# Reading a nanobody interface on an ACT domain-containing protein

The target, from an ACT domain-containing protein of Kineosporia: MHLIQYRQAMALVRLTPDSPEPDWAVGAPLVSVSRTADEISVVCPTTSLPEPVPGPVEGPFTVTRAAGALEFSQIGVLMRLLKPLADAGIPVLNVSTFDTDWVLVPAAQSVVAASVWRHAGYTVTEDAE

The starting nanobody: EVQLLESGGGEVQPGGSLRLSCAASGFAFSDFWMSWYRQAPGKQREWVSTILTDGRKSYAESVKGRFTISRDNAKNTLYLQMSSLRAEDTAVYYCAKDAFFGLAPGGDDFDYWGQGTLVTVKP

Structure prediction before any mutation:
């Protein structure tokens, strides 16, 4: 399986459920806004963060995705992506979209994460974004 | 080895001001996001403020407009300027590297924290 690792640093921001729409969350390679009764959770490029950032912020992360579209019938794809990182003690966050999984790791561990995936048999390439 | 040393705490009257400092060593300070947290007696540790490497800042709603986070990368020092202090601000204040609470790679979260400095705002 081919993985694409992005250079653009990513952030995770926690907002209260009554917060204004995070219209500032824009840009490549990924924007994800999840809403629950308890929070609005935002994943976005660090370059799109406003000043001041309107809530607790975690990061920077590097995001990596499975290339191409994954099918729902594929069994254990997410587990196989995450297990090598967990075995190496690398913390992860996952964002699943309709087509693929996006895996966030601390930016300081992005090179190690790529090495761990290559050892597990993945092809990992870097996107310039 | 990573070391974080908080200072500047003390007793203060309501409405007063204090400036906290955190001297950092053992890592490339300018490459990391830095945060302040606080813990009042009998309560869970709560996030106060984060400053990114490019100087962008975030504040808890309870301190917005009263506290200012800043950093001096040349001195490897993080600051928290506190003003308009209230009794509810009484807590031990901690400096933290990366703000990866719960996500820190392979480490104990307390290994990335200082010992804290006590701020007491008199009733």
């Amino acid at each position: 399986m081919h993985l694409i690792q992005y250079r653009q640093a990513m952030a995770l921001v926690r907002l209260t459920p009554d917060s204004p729409e995070p219209d500032w969350a824009v840009g490549a390679p990924l924007v994800s806004v999840s809403r629950t009764a308890d929070e609005i959770s935002v994943v976005c490029p660090t370059t799109s963060l406003p000043e001041p950032v309107p809530g607790p912020v975690e990061g920077p992360f590097t995001v990596t995705r499975a290339a191409g579209a994954l099918e729902f019938s594929q069994i254990g794809v997410l587990m196989r992506l995450l297990k090598p990182l967990a075995d190496a003690g690398i913390p992860v966050l996952n964002v699943s979209t309709f087509d693929t999984d996006w895996v966030l790791v601390p930016a300081a561990q992005s090179v190690v994460a790529a090495s761990v995936w290559r050892h597990a048999g993945y092809t990992v390439t870097e996107d310039a974004e | 080895e990573v070391q974080l040393l908080e200072s500047g705490g003390g007793e203060v009257q309501p409405g007063g001001s204090l400036r906290l400092s955190c001297a950092a060593s053992g890592f490339a300070f300018s490459d990391f996001w830095m945060s302040w947290y606080r813990q009042a007696p009998g309560k869970q540790r709560e996030w106060v403020s984060t400053i990114l490497t490019d100087g962008r800042k975030s504040y808890a709603e309870s301190v917005k407009g009263r506290f200012t986070i800043s950093r001096d990368n040349a001195k490897n020092t993080l600051y928290l300027q506190m003003s308009s202090l209230r009794a509810e601000d009484t807590a031990v204040y901690y400096c933290a590297k990366d703000a990866f609470f719960g996500l820190a790679p392979g480490g104990d979260d307390f290994d990335y924290w200082g010992q804290g400095t006590l701020v007491t705002v008199k009733p």

The site centres on a target loop running from L49 to P60, between helical T46 and T47 and the strand residue F61. The nanobody meets it with its three binding loops, CDR1, CDR2 and CDR3, while its framework residues W47 and T50 rest on target G55 to V57. Numbering is sequential along each chain and follows no antibody scheme.

Structures and outcomes alike are computed, so every verdict comes from a prediction and none from an experiment. Each trial is built on the running best and compared with it.

## CDR2 and its neighbours along the target loop

Binder R56 hydrogen-bonds to the backbone of target T46 and L49 and lies against E51. What does R56K do?

The modelled interface improves, and the swap is kept. K56 still bonds to the target's T46 backbone and now rests against L49. The shorter side chain may fit this bend more comfortably while preserving the positive charge.

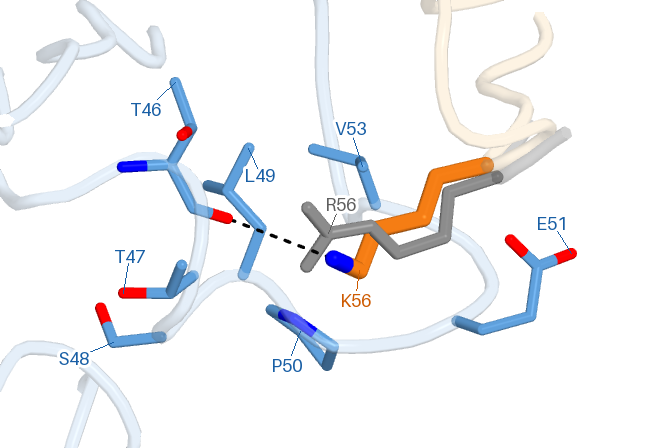
R56K beside target T46, L49 and E51, with the old side chain gray, the new one orange and target residues blue. Dashes in these pictures mark polar contacts in a single prediction; a bond that most other predictions lack is treated as absent in the text.

Binder S58 touches target V53 and hydrogen-bonds to the backbone of V53 and G55. How does S58H fare?

It is a far poorer predicted binder and is dropped. The variant cannot be placed reliably on the target, so its contacts are unknown. A ring probably lacks room where serine's small hydroxyl approaches the backbone.

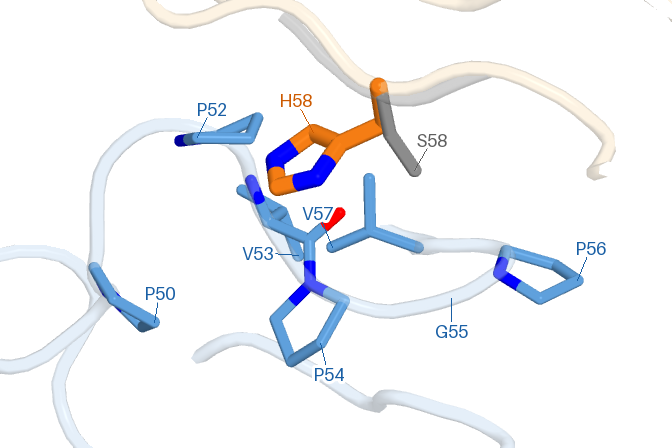
S58H laid onto the earlier pose, near target V53 and G55.

Binder K57 bonds through its backbone to target E51 and V53, while A104 in CDR3 has no steady contact. What follows from K57R with A104R?

The pair is predicted to be beneficial, and both swaps join the running best. R57 retains the backbone bonds and adds a salt bridge to target E51, and R104 reaches target L93. The charge pairing is a plausible reason, but this trial cannot divide the credit.

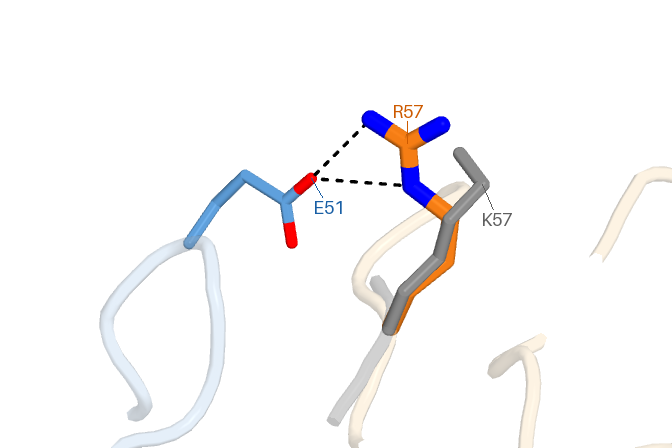
K57R beside target E51.

In CDR1, binder W33 spreads over target T46 and V57 to P60. What happens with W33V?

The modelled interface deteriorates sharply, so W33 stays. Valine reaches only target G59, the nanobody shifts, and binder K56 loses its bonds to the target backbone. A small branched side chain seems unable to cover this stretch as a flat ring does.

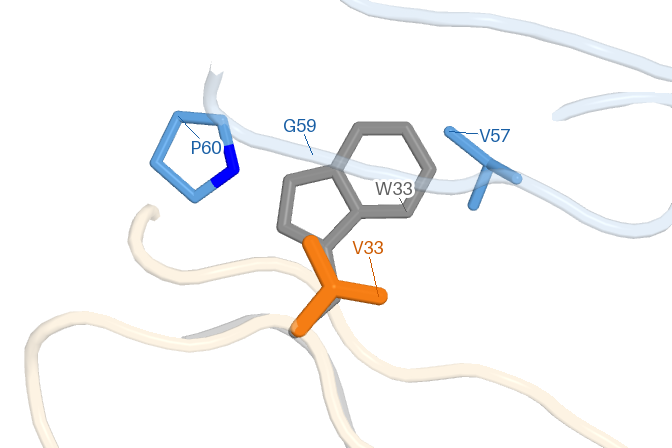
W33V near target V57, G59 and P60, with the old binder laid onto the new pose.

In the running best, binder S58 sits against target V53 and bonds to the G55 backbone. How does S58L compare?

This swap is predicted to be strongly deleterious and is discarded. No dependable pose emerges. Leucine is larger than serine and has no hydroxyl, so crowding and lost hydrogen bonding are both likely causes.

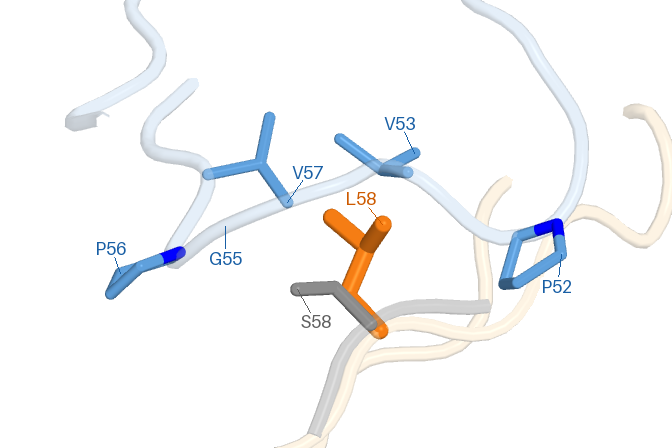
S58L laid onto the earlier pose, near target V53, G55 and V57.

Binder W33 still covers target T46 and V57 to P60. What is the effect of W33F?

The result is a better predicted binder and becomes the running best. F33 lies on target E58, G59 and P60, and the pose shifts: binder F32 meets target A108, binder L52 meets V57, and binder S58 regains its bond to V53. Some contacts go, including the backbone pairing of binder A99 with target G59. The smaller ring may preserve a flat covering surface while letting its neighbours settle.

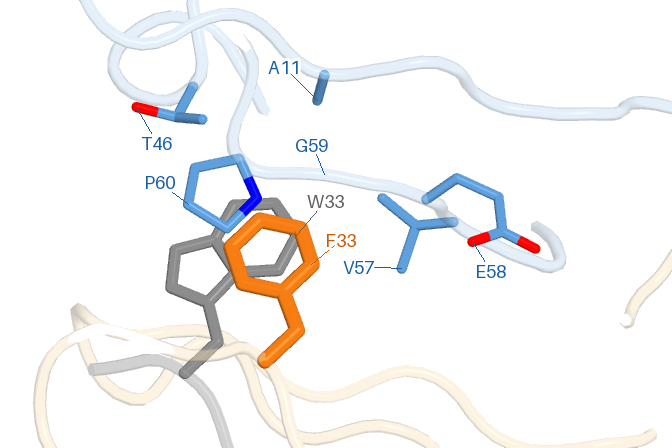
W33F beside target T46 and V57 to P60.

## CDR3 and the surrounding contacts

Binder L52 touches target V57, and binder F100 nestles against target F61, P91 and V92. What comes of L52Y with F100I?

Together they give a far poorer predicted binder, and neither is kept. Y52 touches target V53 and V57, while I100 lies at target L12 and E58 in a shifted pose. New bonds form to target E58 and G59, but binder T50 loses V57 and binder K56 loses T46 and L49. Either added bulk at 52 or the missing ring at 100 could be responsible.

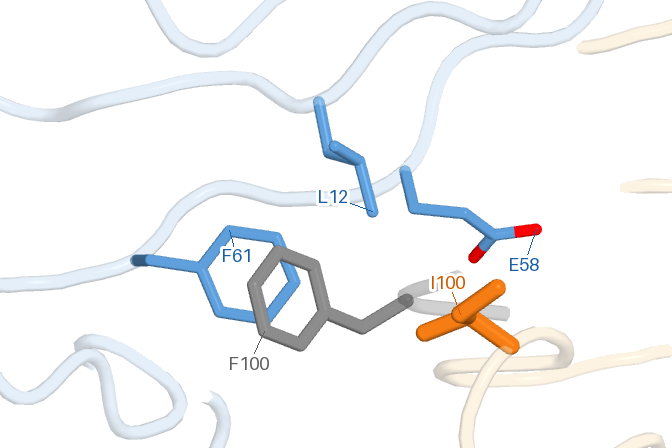
F100I near target L12, E58 and F61, with the old binder laid onto the new pose.

Binder R104 now only grazes target L93. What does R104K change?

It is predicted to be neutral, and R104 remains. Lysine finds no steady partner, and binder L103 stops resting on target E58. Arginine's marginal contact appears to matter little in this pose.

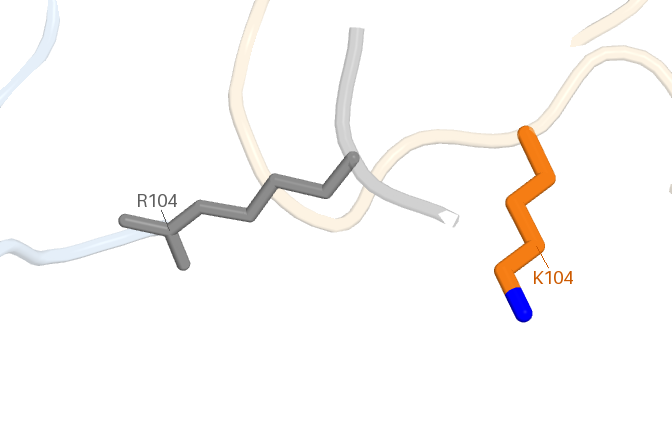
R104K, with the old binder laid onto the new pose and no target residue close enough to draw.

Binder F33 covers target E58 to P60, and binder F100 meets target F61, P91 and V92. How does F33W with F100L turn out?

The modelled interface deteriorates, and both phenylalanines stay. W33 regains target T46 and V57, but binder F32 and L52 lose their contacts, while L100 touches target F61 and P106. The earlier single swap at 33 suggests that tryptophan contributes to the decline, leaving leucine's share unknown.

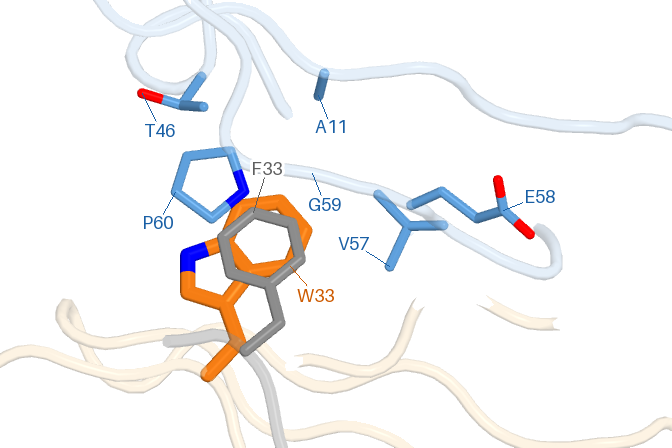
F33W beside target T46 and V57 to P60.

Binder D31 brushes target P60, while binder S58 bonds to the backbone of target V53 and G55. What about D31Y with S58Y?

The combination is predicted to be strongly deleterious and is set aside. It yields no trustworthy pose. Tyrosine at 58 is the likelier cause, given how histidine and leucine behave there, although D31Y is not tested alone.

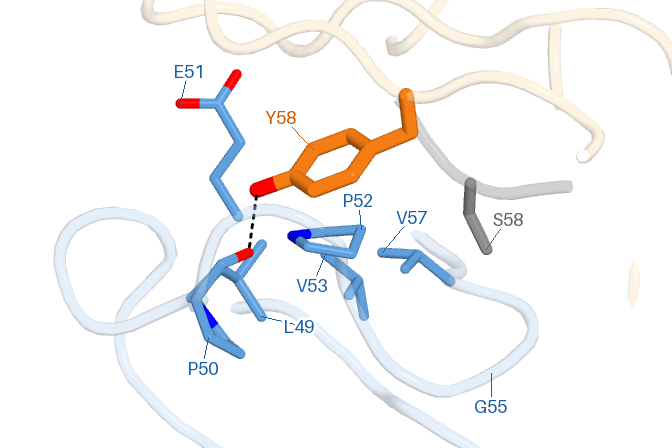
S58Y among target residues including V53, G55 and V57.

Binder D109, in CDR3, makes no lasting contact with the target. How does D109P fare?

Predicted binding is about the same, and the swap is not adopted. Proline makes no lasting contact either, though binder L103 loses its packing against target E58. This position seems to need neither its charge nor a flexible backbone.

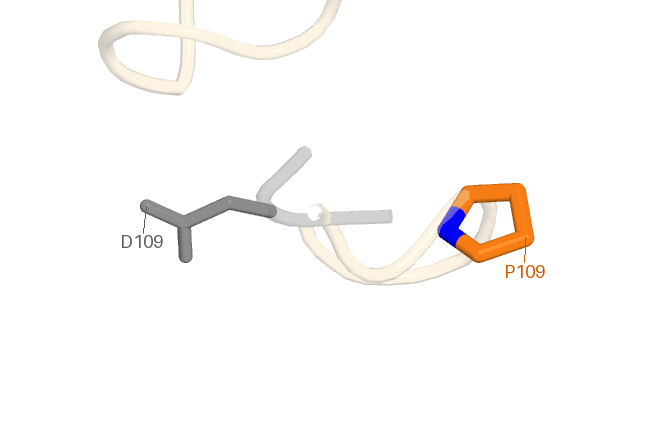
D109P, with the old binder laid onto the new pose and no target residue close enough to draw.

Binder F101 skims target E58, P91 and V92. What does F101H do?

The modelled interface holds level, leaving the running best unchanged. Histidine only skims target E58. Unlike its neighbour F100, binder F101 probably buries too little surface for a more polar ring to matter.

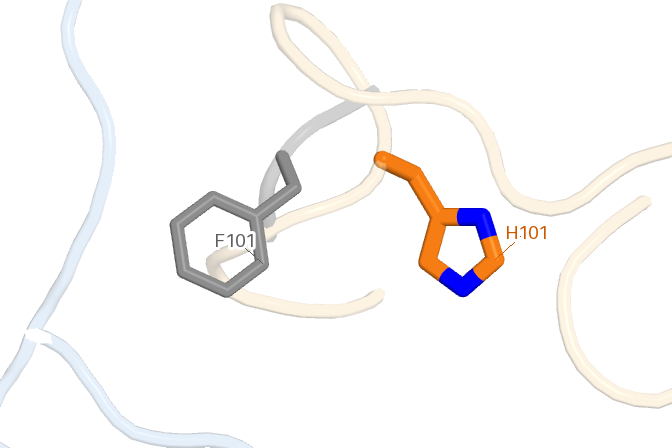
F101H, with the old binder laid onto the new pose and no target residue close enough to draw.

## Around the target's E51 and E58

Binder D31 lightly touches target P60, and binder K56 bonds to the target's T46 backbone while lying along L49 and E51. What results from D31I with K56N?

This is a poorer predicted binder, so both swaps are dropped. I31 makes only glancing contact with target P60 and A108. N56 still touches target E51 but bonds to the P50 backbone instead of T46. Binder R57 loses its salt bridge and backbone bond to E51, and binder D54 comes near that like charge. A less favorable charge balance may explain the result, though neither swap is isolated.

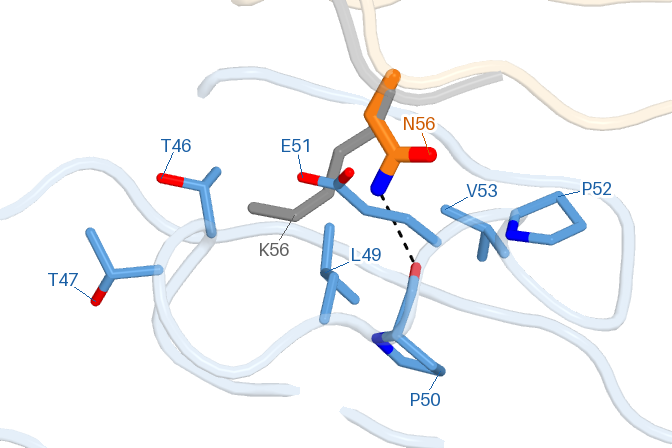
K56N beside target T46, L49, P50 and E51.

Binder R57 forms a salt bridge with target E51 and bonds through its backbone to E51 and V53. What is the effect of R57L?

The swap is predicted to be deleterious, and arginine stays. L57 retains only the backbone pairing with target V53, and binder K56 loses its bond to T46. This single change supports the inference that a long, positive side chain reaching E51 is useful here.

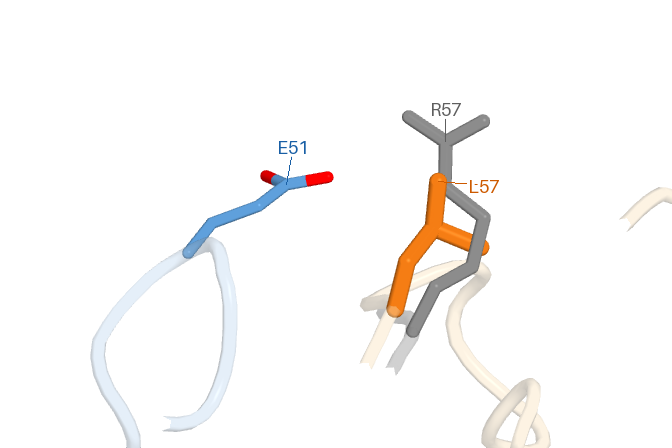
R57L beside target E51.

Binder D31 sits at the fringe of target P60, while binder L103 rests on target P56 and E58 and bonds to E58 through its backbone. How do D31P and L103F fare together?

The modelled interface deteriorates, and neither is carried forward. P31 remains peripheral, while F103 touches target E58 but loses P56 and the hydrogen bond. Leucine may fit this spot better, but proline could also disturb CDR1.

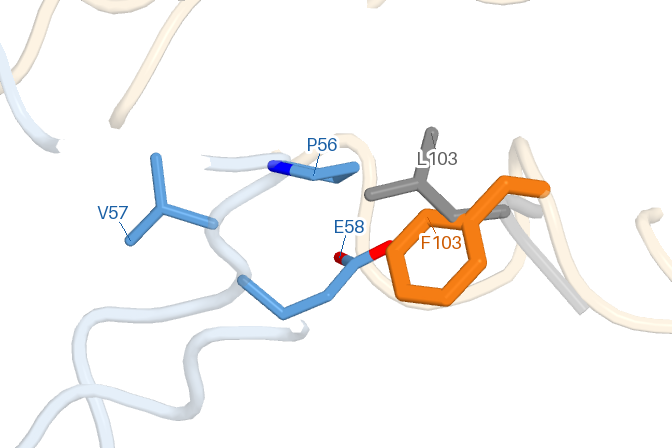
L103F beside target P56, V57 and E58.

Binder F33 lies over target E58 to P60, and binder A99 just reaches E58. What happens with F33W and A99G?

The variant is a poorer predicted binder and is not kept. W33 again extends to target T46 and V57, and G99 grazes V57 to G59. Binder K56 and F100 gain contacts, but binder F32 and L52 again lose target A108 and V57. Tryptophan's wider reach seems to come at its neighbours' expense, and glycine's own effect is unresolved.

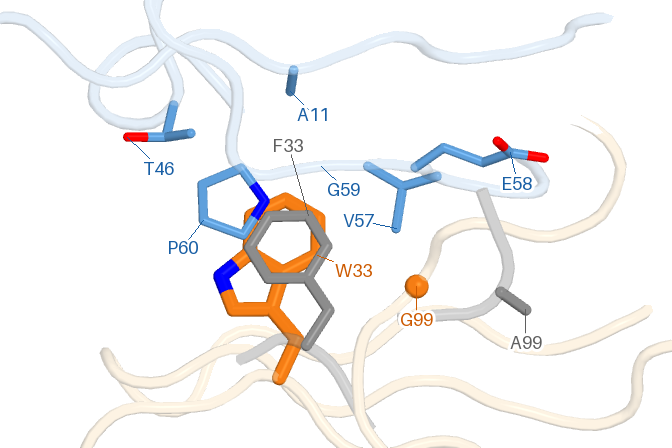
F33W with A99G, near target T46 and V57 to P60.

Binder F101 has only faint contact with target E58, P91 and V92. How does F101I compare?

It is predicted to be neutral, so F101 remains. The backbone of I101 bonds to target E58, while binder D98 comes close to that same negative side chain. These effects may cancel, or the position may simply contribute little.

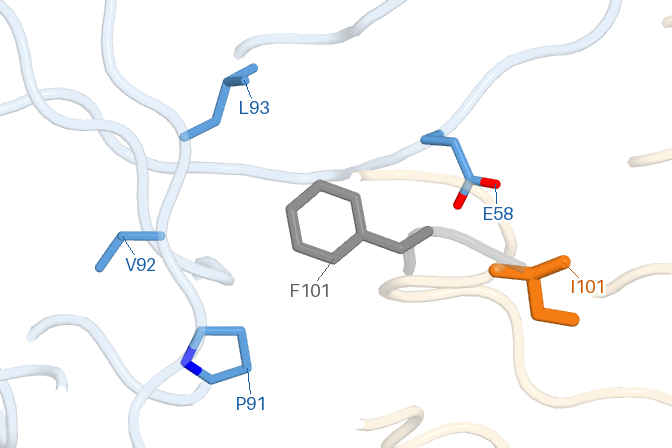
F101I near target E58, P91, V92 and L93.

Binder G55, in CDR2, scarcely meets target E51. What follows from G55N?

Predicted binding is essentially unchanged, and glycine stays. N55 is equally peripheral, although binder K56 gains a bond to the target's L49 backbone. There appears to be room for a side chain here, with little for it to engage.

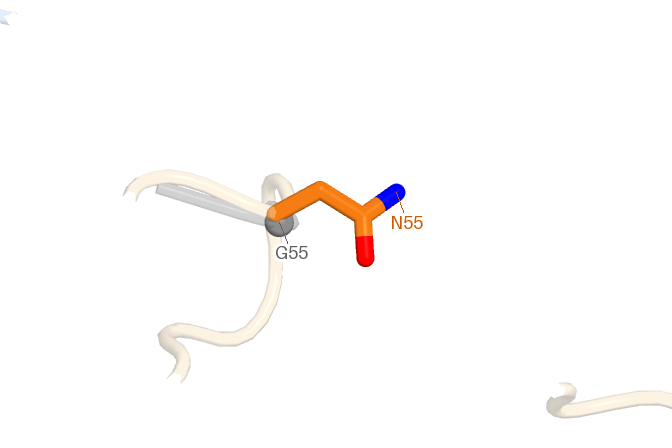
G55N, with no target residue close enough to draw.

## The whole interface

The overall best carries W33F, R56K, K57R and A104R. It is a far better predicted binder than the starting nanobody, and its interface is modelled with confidence.

Its sequence: EVQLLESGGGEVQPGGSLRLSCAASGFAFSDFFMSWYRQAPGKQREWVSTILTDGKRSYAESVKGRFTISRDNAKNTLYLQMSSLRAEDTAVYYCAKDAFFGLRPGGDDFDYWGQGTLVTVKP

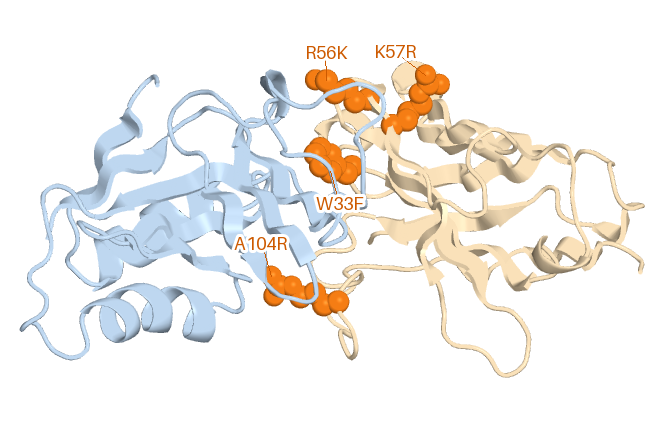
The final complex, with the target pale blue, the binder pale orange and side chains that differ from the start as orange spheres.

The predictions favor a binder whose CDR2 follows the backbone of the target loop. That means lysine at binder 56 to reach target T46, arginine at 57 to pair with target E51, and a small serine at 58 to bond with target V53 and G55. At binder 33 they favor a flat ring over target E58 to P60, with phenylalanine ahead of tryptophan even though tryptophan touches more of the target.

Hydrophobic side chains complete the modelled interface: binder W47, T50, L52 and L103 around target P56 to E58, binder F32 on A108, and binder F100 on F61, P91 and V92. The evidence here is weaker, since 52, 100 and 103 change only in paired swaps and the others are never varied. The swaps tried at binder 55, 101 and 109, along with R104K, make little predicted difference.

Above all, the predictions argue against bulk at binder 58 and a small side chain such as valine at 33, followed by the loss of positive charge near target E51.